User: The target is the abasic site processing protein from Amedibacillus dolichus.

Target sequence: MWKNNQAFHELRRKVEQYALCEYAKEEVFPSQNALVLIEEGDSYRPIIMKWGMGTSNSQLVINAREESVKERVMFRNDYNHRCLIPCNGFYEWVNSTNGKQKILITKKDHELIYLAGFYNRQNEFVILTANSEKEMRSIHERTPLIVTQDKISAFLHKNVNPKVDNDNLRIQQVPIQHKQEQLSLFKDFEV

Starting minibinder: MSEERRRLEEEYLRWMEREERRRRENGDDDDDDDDDGEYFYVVAVDFTEENLEEILALVFGLDFR

Predicted complex (target, then binder):
Amino acid sequence: MWKNNQAFHELRRKVEQYALCEYAKEEVFPSQNALVLIEEGDSYRPIIMKWGMGTSNSQLVINAREESVKERVMFRNDYNHRCLIPCNGFYEWVNSTNGKQKILITKKDHELIYLAGFYNRQNEFVILTANSEKEMRSIHERTPLIVTQDKISAFLHKNVNPKVDNDNLRIQQVPIQHKQEQLSLFKDFEV
Amino acid sequence: MSEERRRLEEEYLRWMEREERRRRENGDDDDDDDDDGEYFYVVAVDFTEENLEEILALVFGLDFR
């Protein structure tokens, strides 16, 4: 069915236009562009936005605490311009005896994650965060807010925030890719 | 990972260290800078064909059959 449908081919062409902007296709770092979804009438629109808002002192802000966001001058005019950031998961770095250890968080059922955010008139977004719960508390005290599919409309169209949902997450240590290359360099330089 | 991806990660880790140091040095004036400025993470985006179809179905309210 998939290649004989003209409507399907038109739709895929449009998505290809939106998907071409990713500089780092496997990871989106702060300051980089990402695909986000915003409201458009009773529906949704994909758009490319930059992760991070600049401050007056040239600092980059990438998060907003859900608990206090309405009270912050920086966010109050943009808080109701909601967006979703679809992703496969997110990486965190945690302290260990050998420095920072990279951790990958994904869904146990391999579903997409939709992170809760909002954006300004320059198409820059921040991600809403909250206190983490359950297994995530051992990783970090904060977590990005996740919007499940059944709550997308309420979040985008009615500005209703989800509760923290740290259920069904998979937490993995990411092997250090530098070990193969770094071991050959470090044999002569002990720390 | 590619050379560019490695460079970006190294820049991000340096940025992370600078922000942590800045917050320690600023001590008493940190309420506006505490919008989770010490919470650092990177978003994983490696969409499969099925992931893109899910997003398309959401965006256009369609079932691709």

All structures and binding effects discussed here come from computation, and none is an experimental measurement.

The first round changes binder N to D at position 51. What happens?

Advisor: Predicted binding is essentially unchanged, so the starting design remains the reference. In the binder's second helix, D51 hydrogen bonds to target N88 and touches L112, just as N51 does. The similarly shaped side chain seems to do the same job despite its charge.

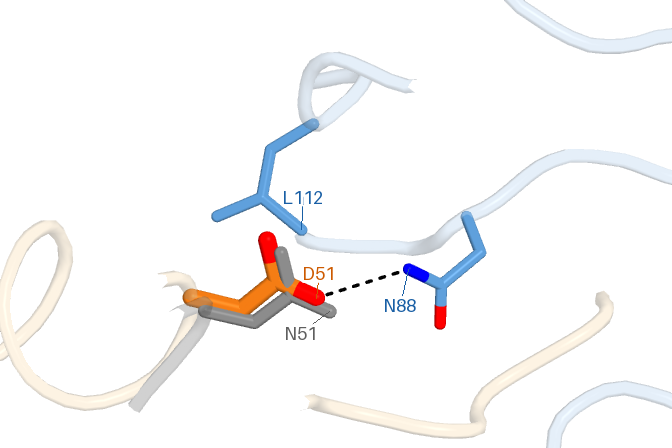
N to D at position 51 beside target N88 and L112, with the old side chain gray, the new one orange and target residues blue. These views use one predicted model apiece and draw its polar contacts as dashes; only those that persist from model to model count as bonds in the text.

User: What about R to T at position 5 with A to R at position 44?

Advisor: The pair is predicted to improve binding and becomes the reference. In the first helix, T5 replaces a salt bridge to target E26 with a hydrogen bond, keeps contact with E27 and adds F29. On the binder's strand, R44 retains the backbone hydrogen bonds to target N88 and G89 and the contacts with G89 and Y91, and now also lies against N88. Either change could be responsible.

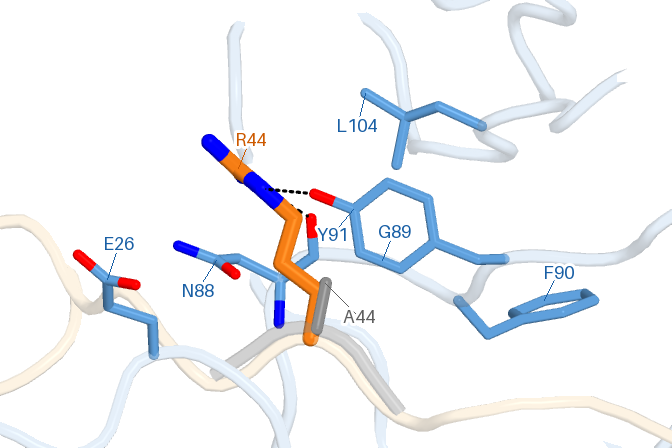
A to R at position 44, with target N88, G89 and Y91.

User: And E to K at position 53?

Advisor: It makes no real difference to predicted binding and is not kept. E53, in the second helix, only grazes target W2, K3 and F8, whereas K53 rests against L11. Elsewhere, binder E49 loses its salt bridge to target R12. This peripheral position appears to tolerate either charge.

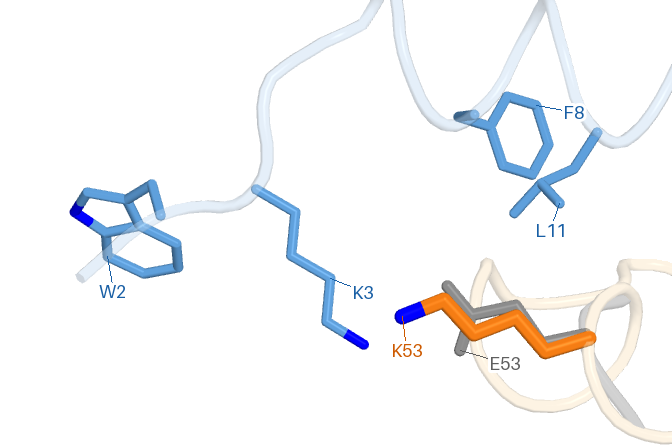
E to K at position 53, near target W2, K3, F8 and L11.

User: How does Y to F at position 12 fare?

Advisor: This change is predicted to improve binding, and F12 joins the reference. Both rings reach from the first helix to target F29, P30 and W93. The tyrosine hydroxyl makes no hydrogen bond to the target, so removing it probably suits this nonpolar patch. Nearby, binder W15 gains contacts with target P30 and L60.

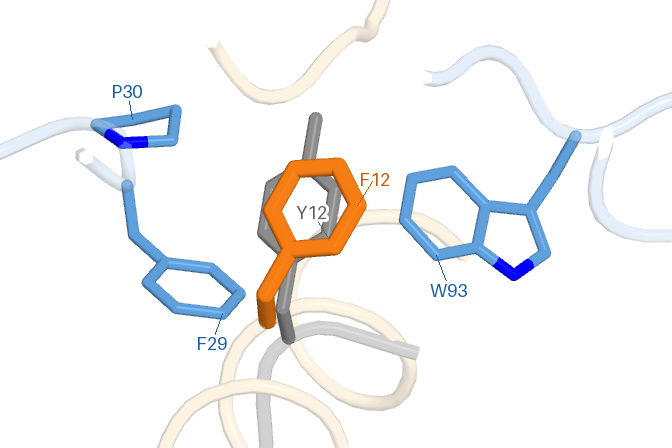
Y to F at position 12, against target F29, P30 and W93.

User: What comes of V to T at position 42 with I to M at position 55?

Advisor: Predicted binding stays level, and the reference stands. On the strand, T42 keeps its backbone pairing with target Y91 and adds hydrogen bonds to E27 and W93, but loses valine's packing against Y91. In the second helix, M55 adds target L35 to the existing P86 and L112 contacts. Burying a polar group has a cost, which may offset the new bonds.

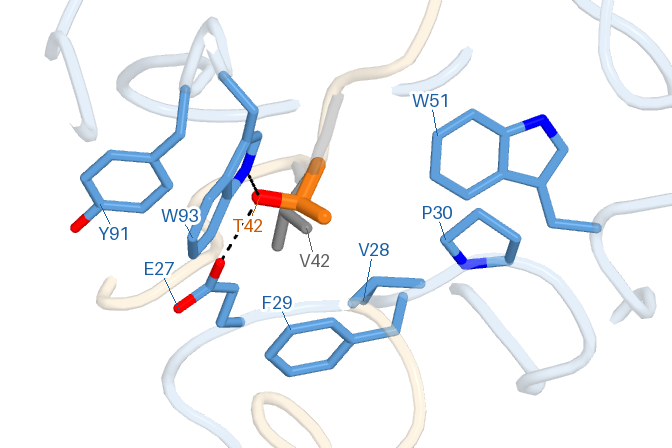
V to T at position 42, among target E27, F29, Y91 and W93.

User: Does D to T at position 46 matter?

Advisor: Binding is predicted to be about the same, so D46 stays. This loop residue follows the strand, and its backbone hydrogen bonds to target E26 and N88. T46 keeps the N88 bond but trades the other for simple contact with E26, suggesting that the acidic side chain is dispensable.

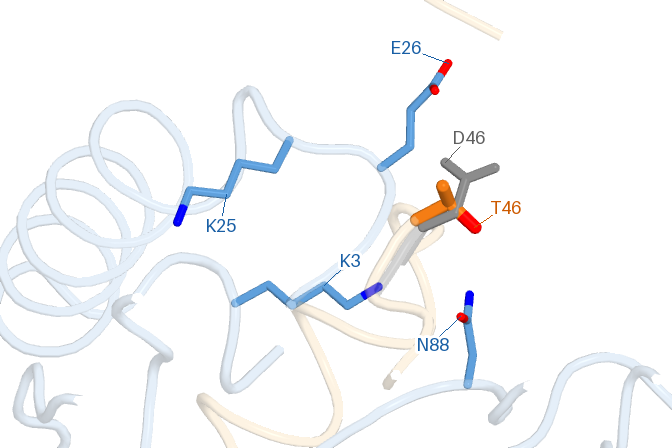
D to T at position 46, near target E26 and N88.

User: What about R to L at position 22 with Y to F at position 41?

Advisor: The pair leaves predicted binding much as it is and is set aside. In the first helix, R22 touches target Q59, while L22 finds no lasting partner. In the loop before the strand, F41 keeps target W51 and I127 and gains F90 and P144, but gives up N63, to which tyrosine hydrogen bonds.

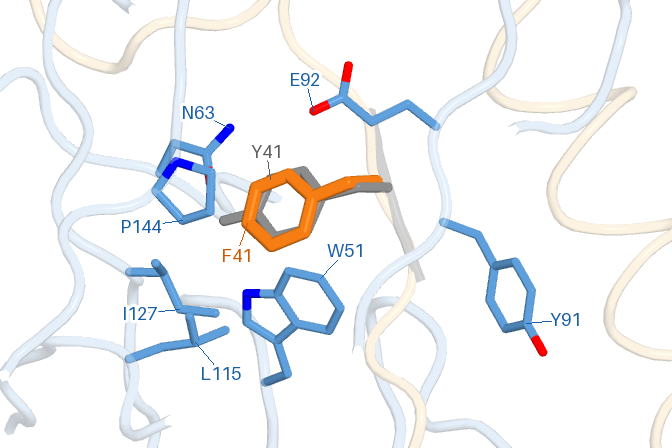
Y to F at position 41, with target W51, N63, I127 and P144.

User: And E to L at position 38 with I to L at position 55?

Advisor: No clear shift in binding is predicted, and neither change is kept. Loop position 38 only brushes target H140 with either side chain. L55 stays against target P86 and exchanges L112 for L37. Together with the methionine variant, this suggests that several nonpolar shapes fit at position 55.

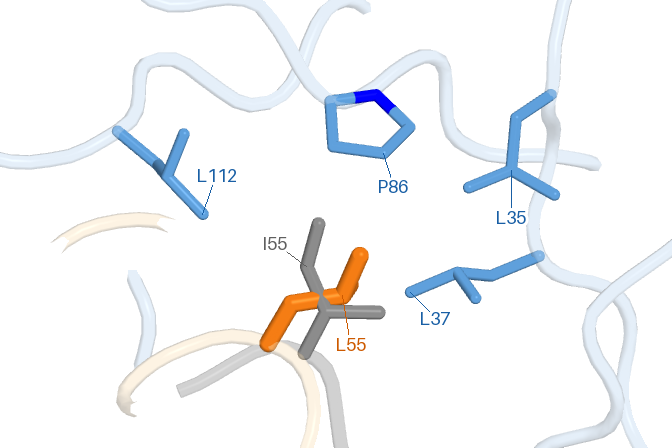
I to L at position 55, near target L37, P86 and L112.

User: What do E to P at position 9 and V to T at position 45 do?

Advisor: Together they are predicted to impair binding, so the reference holds. E9, in the first helix, forms a salt bridge with target K102 and touches F29 and W93. P9 keeps none of this, and proline, lacking a backbone amide hydrogen, may also distort the helix. Just past the strand, T45 retains its backbone bond to target E26 and contact with V28, and gains a hydrogen bond to E22, but loses E27 and C87. Proline is a plausible culprit, though the two effects cannot be separated.

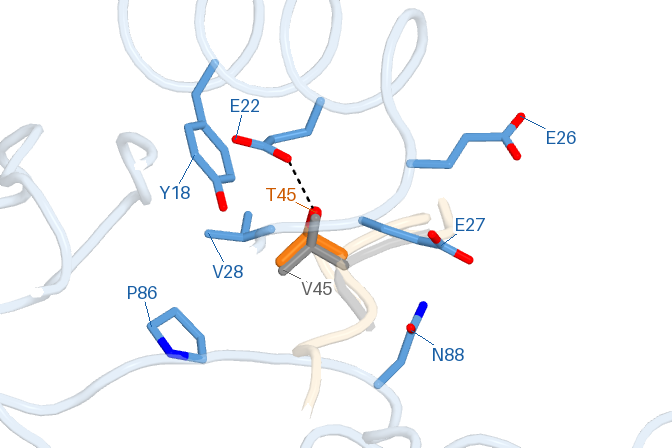
V to T at position 45, with target E22, E26, E27 and V28.

User: What does Y to F at position 41 do alone?

Advisor: It is predicted to be neutral for binding, and Y41 remains. The ring again loses target N63 and gains F90 and P144 alongside W51 and I127. Added nonpolar contact may compensate for the missing hydrogen bond. The earlier pairing therefore probably hides no major effect at binder position 22.

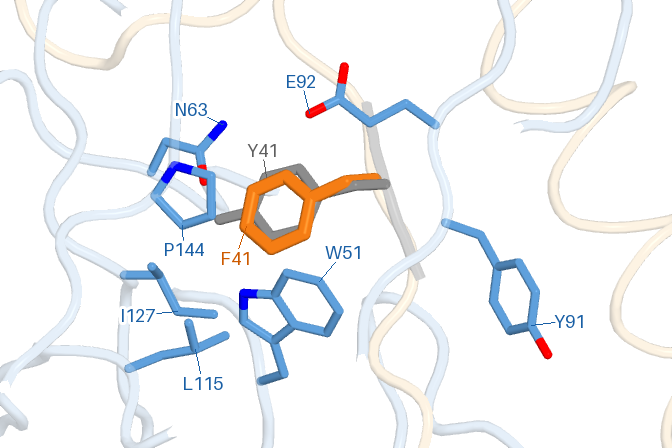
Y to F at position 41 alone, among target W51, N63, I127 and P144.

User: How about D to A at position 32 with D to S at position 35?

Advisor: Predicted binding hardly moves, leaving the reference in place. Both sit in the binder's acidic loop. D32 has only a marginal contact with target R72, which A32 lacks, and S35 keeps target V61 but loses F75. Neither aspartate forms a salt bridge with the target, which may be why their charges are expendable.

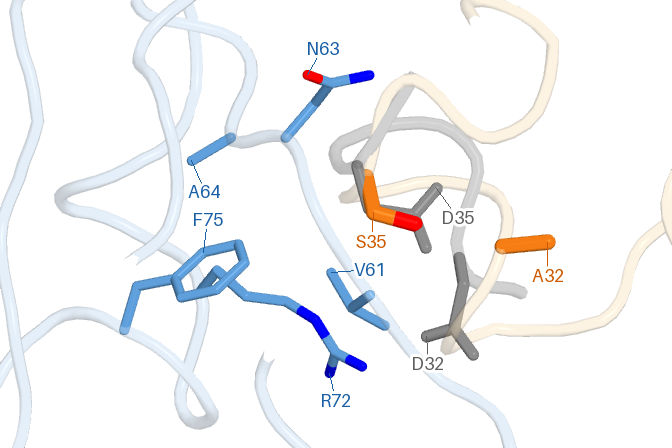
D to A at position 32 and D to S at position 35, near target V61, R72 and F75.

User: And S to N at position 2 with F to Y at position 12?

Advisor: This combination is predicted to impair binding and is dropped. Near the binder's N-terminus, S2 just skims target E26, and N2 has no persistent contact. Y12 still meets target F29, P30 and W93, but binder W15 loses target P30 and L60. That reverses the earlier single change at position 12, making the restored hydroxyl the likelier cause.

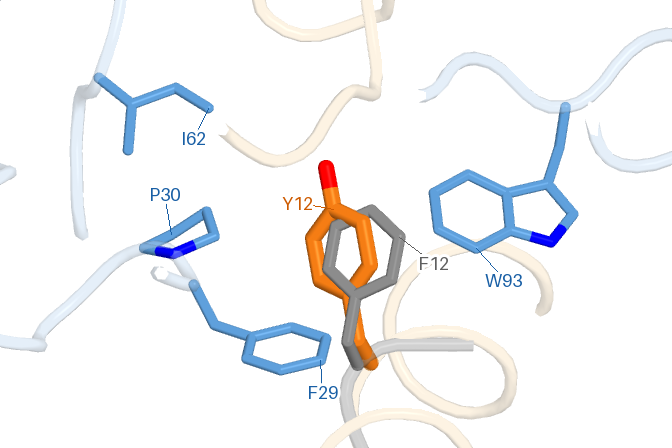
F to Y at position 12, with target F29, P30 and W93.

User: What happens with Y to M at position 41?

Advisor: Predicted binding is comparable, and the reference keeps Y41. Like phenylalanine, methionine gives up target N63 and contacts W51, F90, I127 and P144. The pocket seems to need nonpolar bulk without requiring a ring.

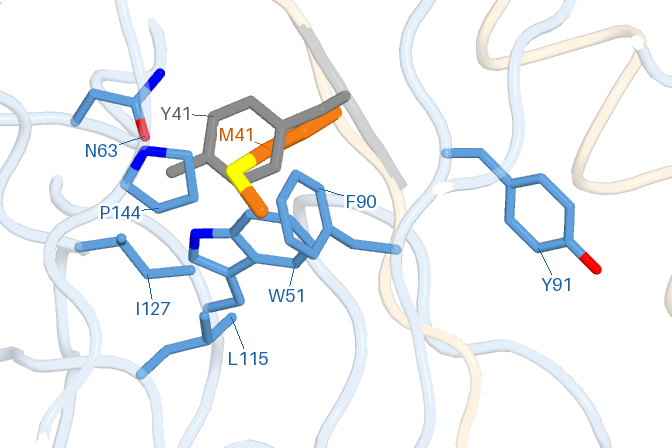
Y to M at position 41, among target W51, F90, I127 and P144.

User: What about L to M at position 8 with M to W at position 16?

Advisor: The pair has little predicted effect on binding and is not carried forward. Both are in the first helix. M8 keeps target F29 but loses Q32, while W16 touches target W93 and K100 just as methionine does, so the larger side chain finds no new partner.

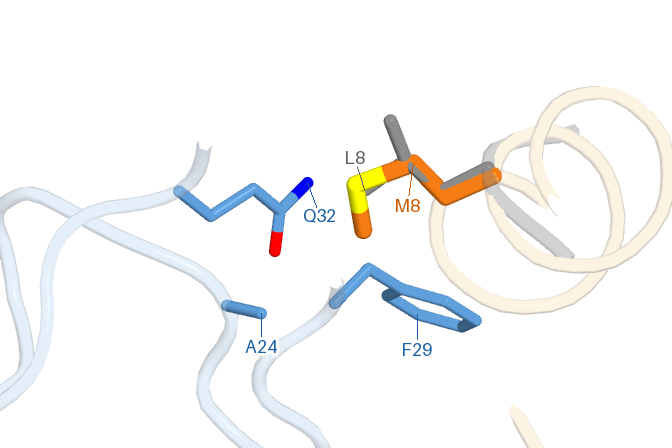
L to M at position 8, near target F29 and Q32.

User: And N to I at position 51 with L to H at position 58?

Advisor: These changes are predicted to impair binding, so the reference is retained. I51 still touches target L112, but loses the hydrogen bonds to N88 and the H110 backbone. Further along the second helix, H58 hydrogen bonds to target Y44 but loses leucine's contacts with Y114 and I152. A nonpolar residue now occupies a hydrogen-bonding site and a polar one faces a hydrophobic patch, and either mismatch could explain the decline.

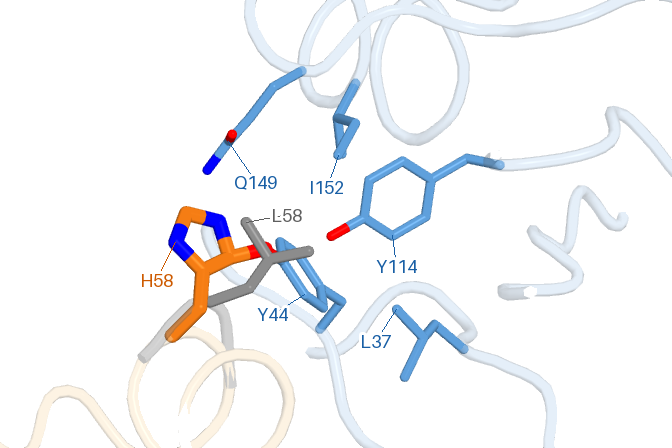
L to H at position 58, with target Y44, Y114 and I152.

User: Which design is best overall?

Advisor: It is the reference from round four, predicted to bind far better than the start. It carries R to T at position 5, Y to F at position 12 and A to R at position 44.

Final sequence: MSEETRRLEEEFLRWMEREERRRRENGDDDDDDDDDGEYFYVVRVDFTEENLEEILALVFGLDFR

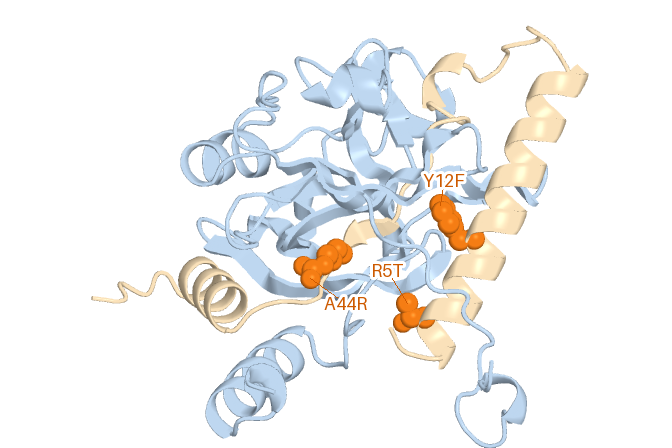
The final complex, with the target pale blue, the binder pale orange and side chains that differ from the start as orange spheres.

User: What does this target want from a binder?

Advisor: The predictions favor a first helix that covers target F29, P30 and W93, with phenylalanine rather than tyrosine at binder position 12, supported by W15. Binder E9 supplies a salt bridge to target K102, and T5 and R44 are favored as a pair.

Binder residues 42 to 46 anchor the center through backbone hydrogen bonds to target E26, V28, N88, G89 and Y91. Before them, binder D36 pairs with target R65 and R142, and binder Y39 hydrogen bonds to target E92, though neither position is varied. Binder position 41 accepts tyrosine, phenylalanine or methionine against target W51 and I127.

In the second helix, the predictions favor a hydrogen-bonding side chain at position 51 for target N88, a nonpolar one at 55 for target P86, and leucine at 58 for target Y44, Y114 and I152. Besides tyrosine at 12, they disfavor proline at 9 combined with threonine at 45, and isoleucine at 51 combined with histidine at 58.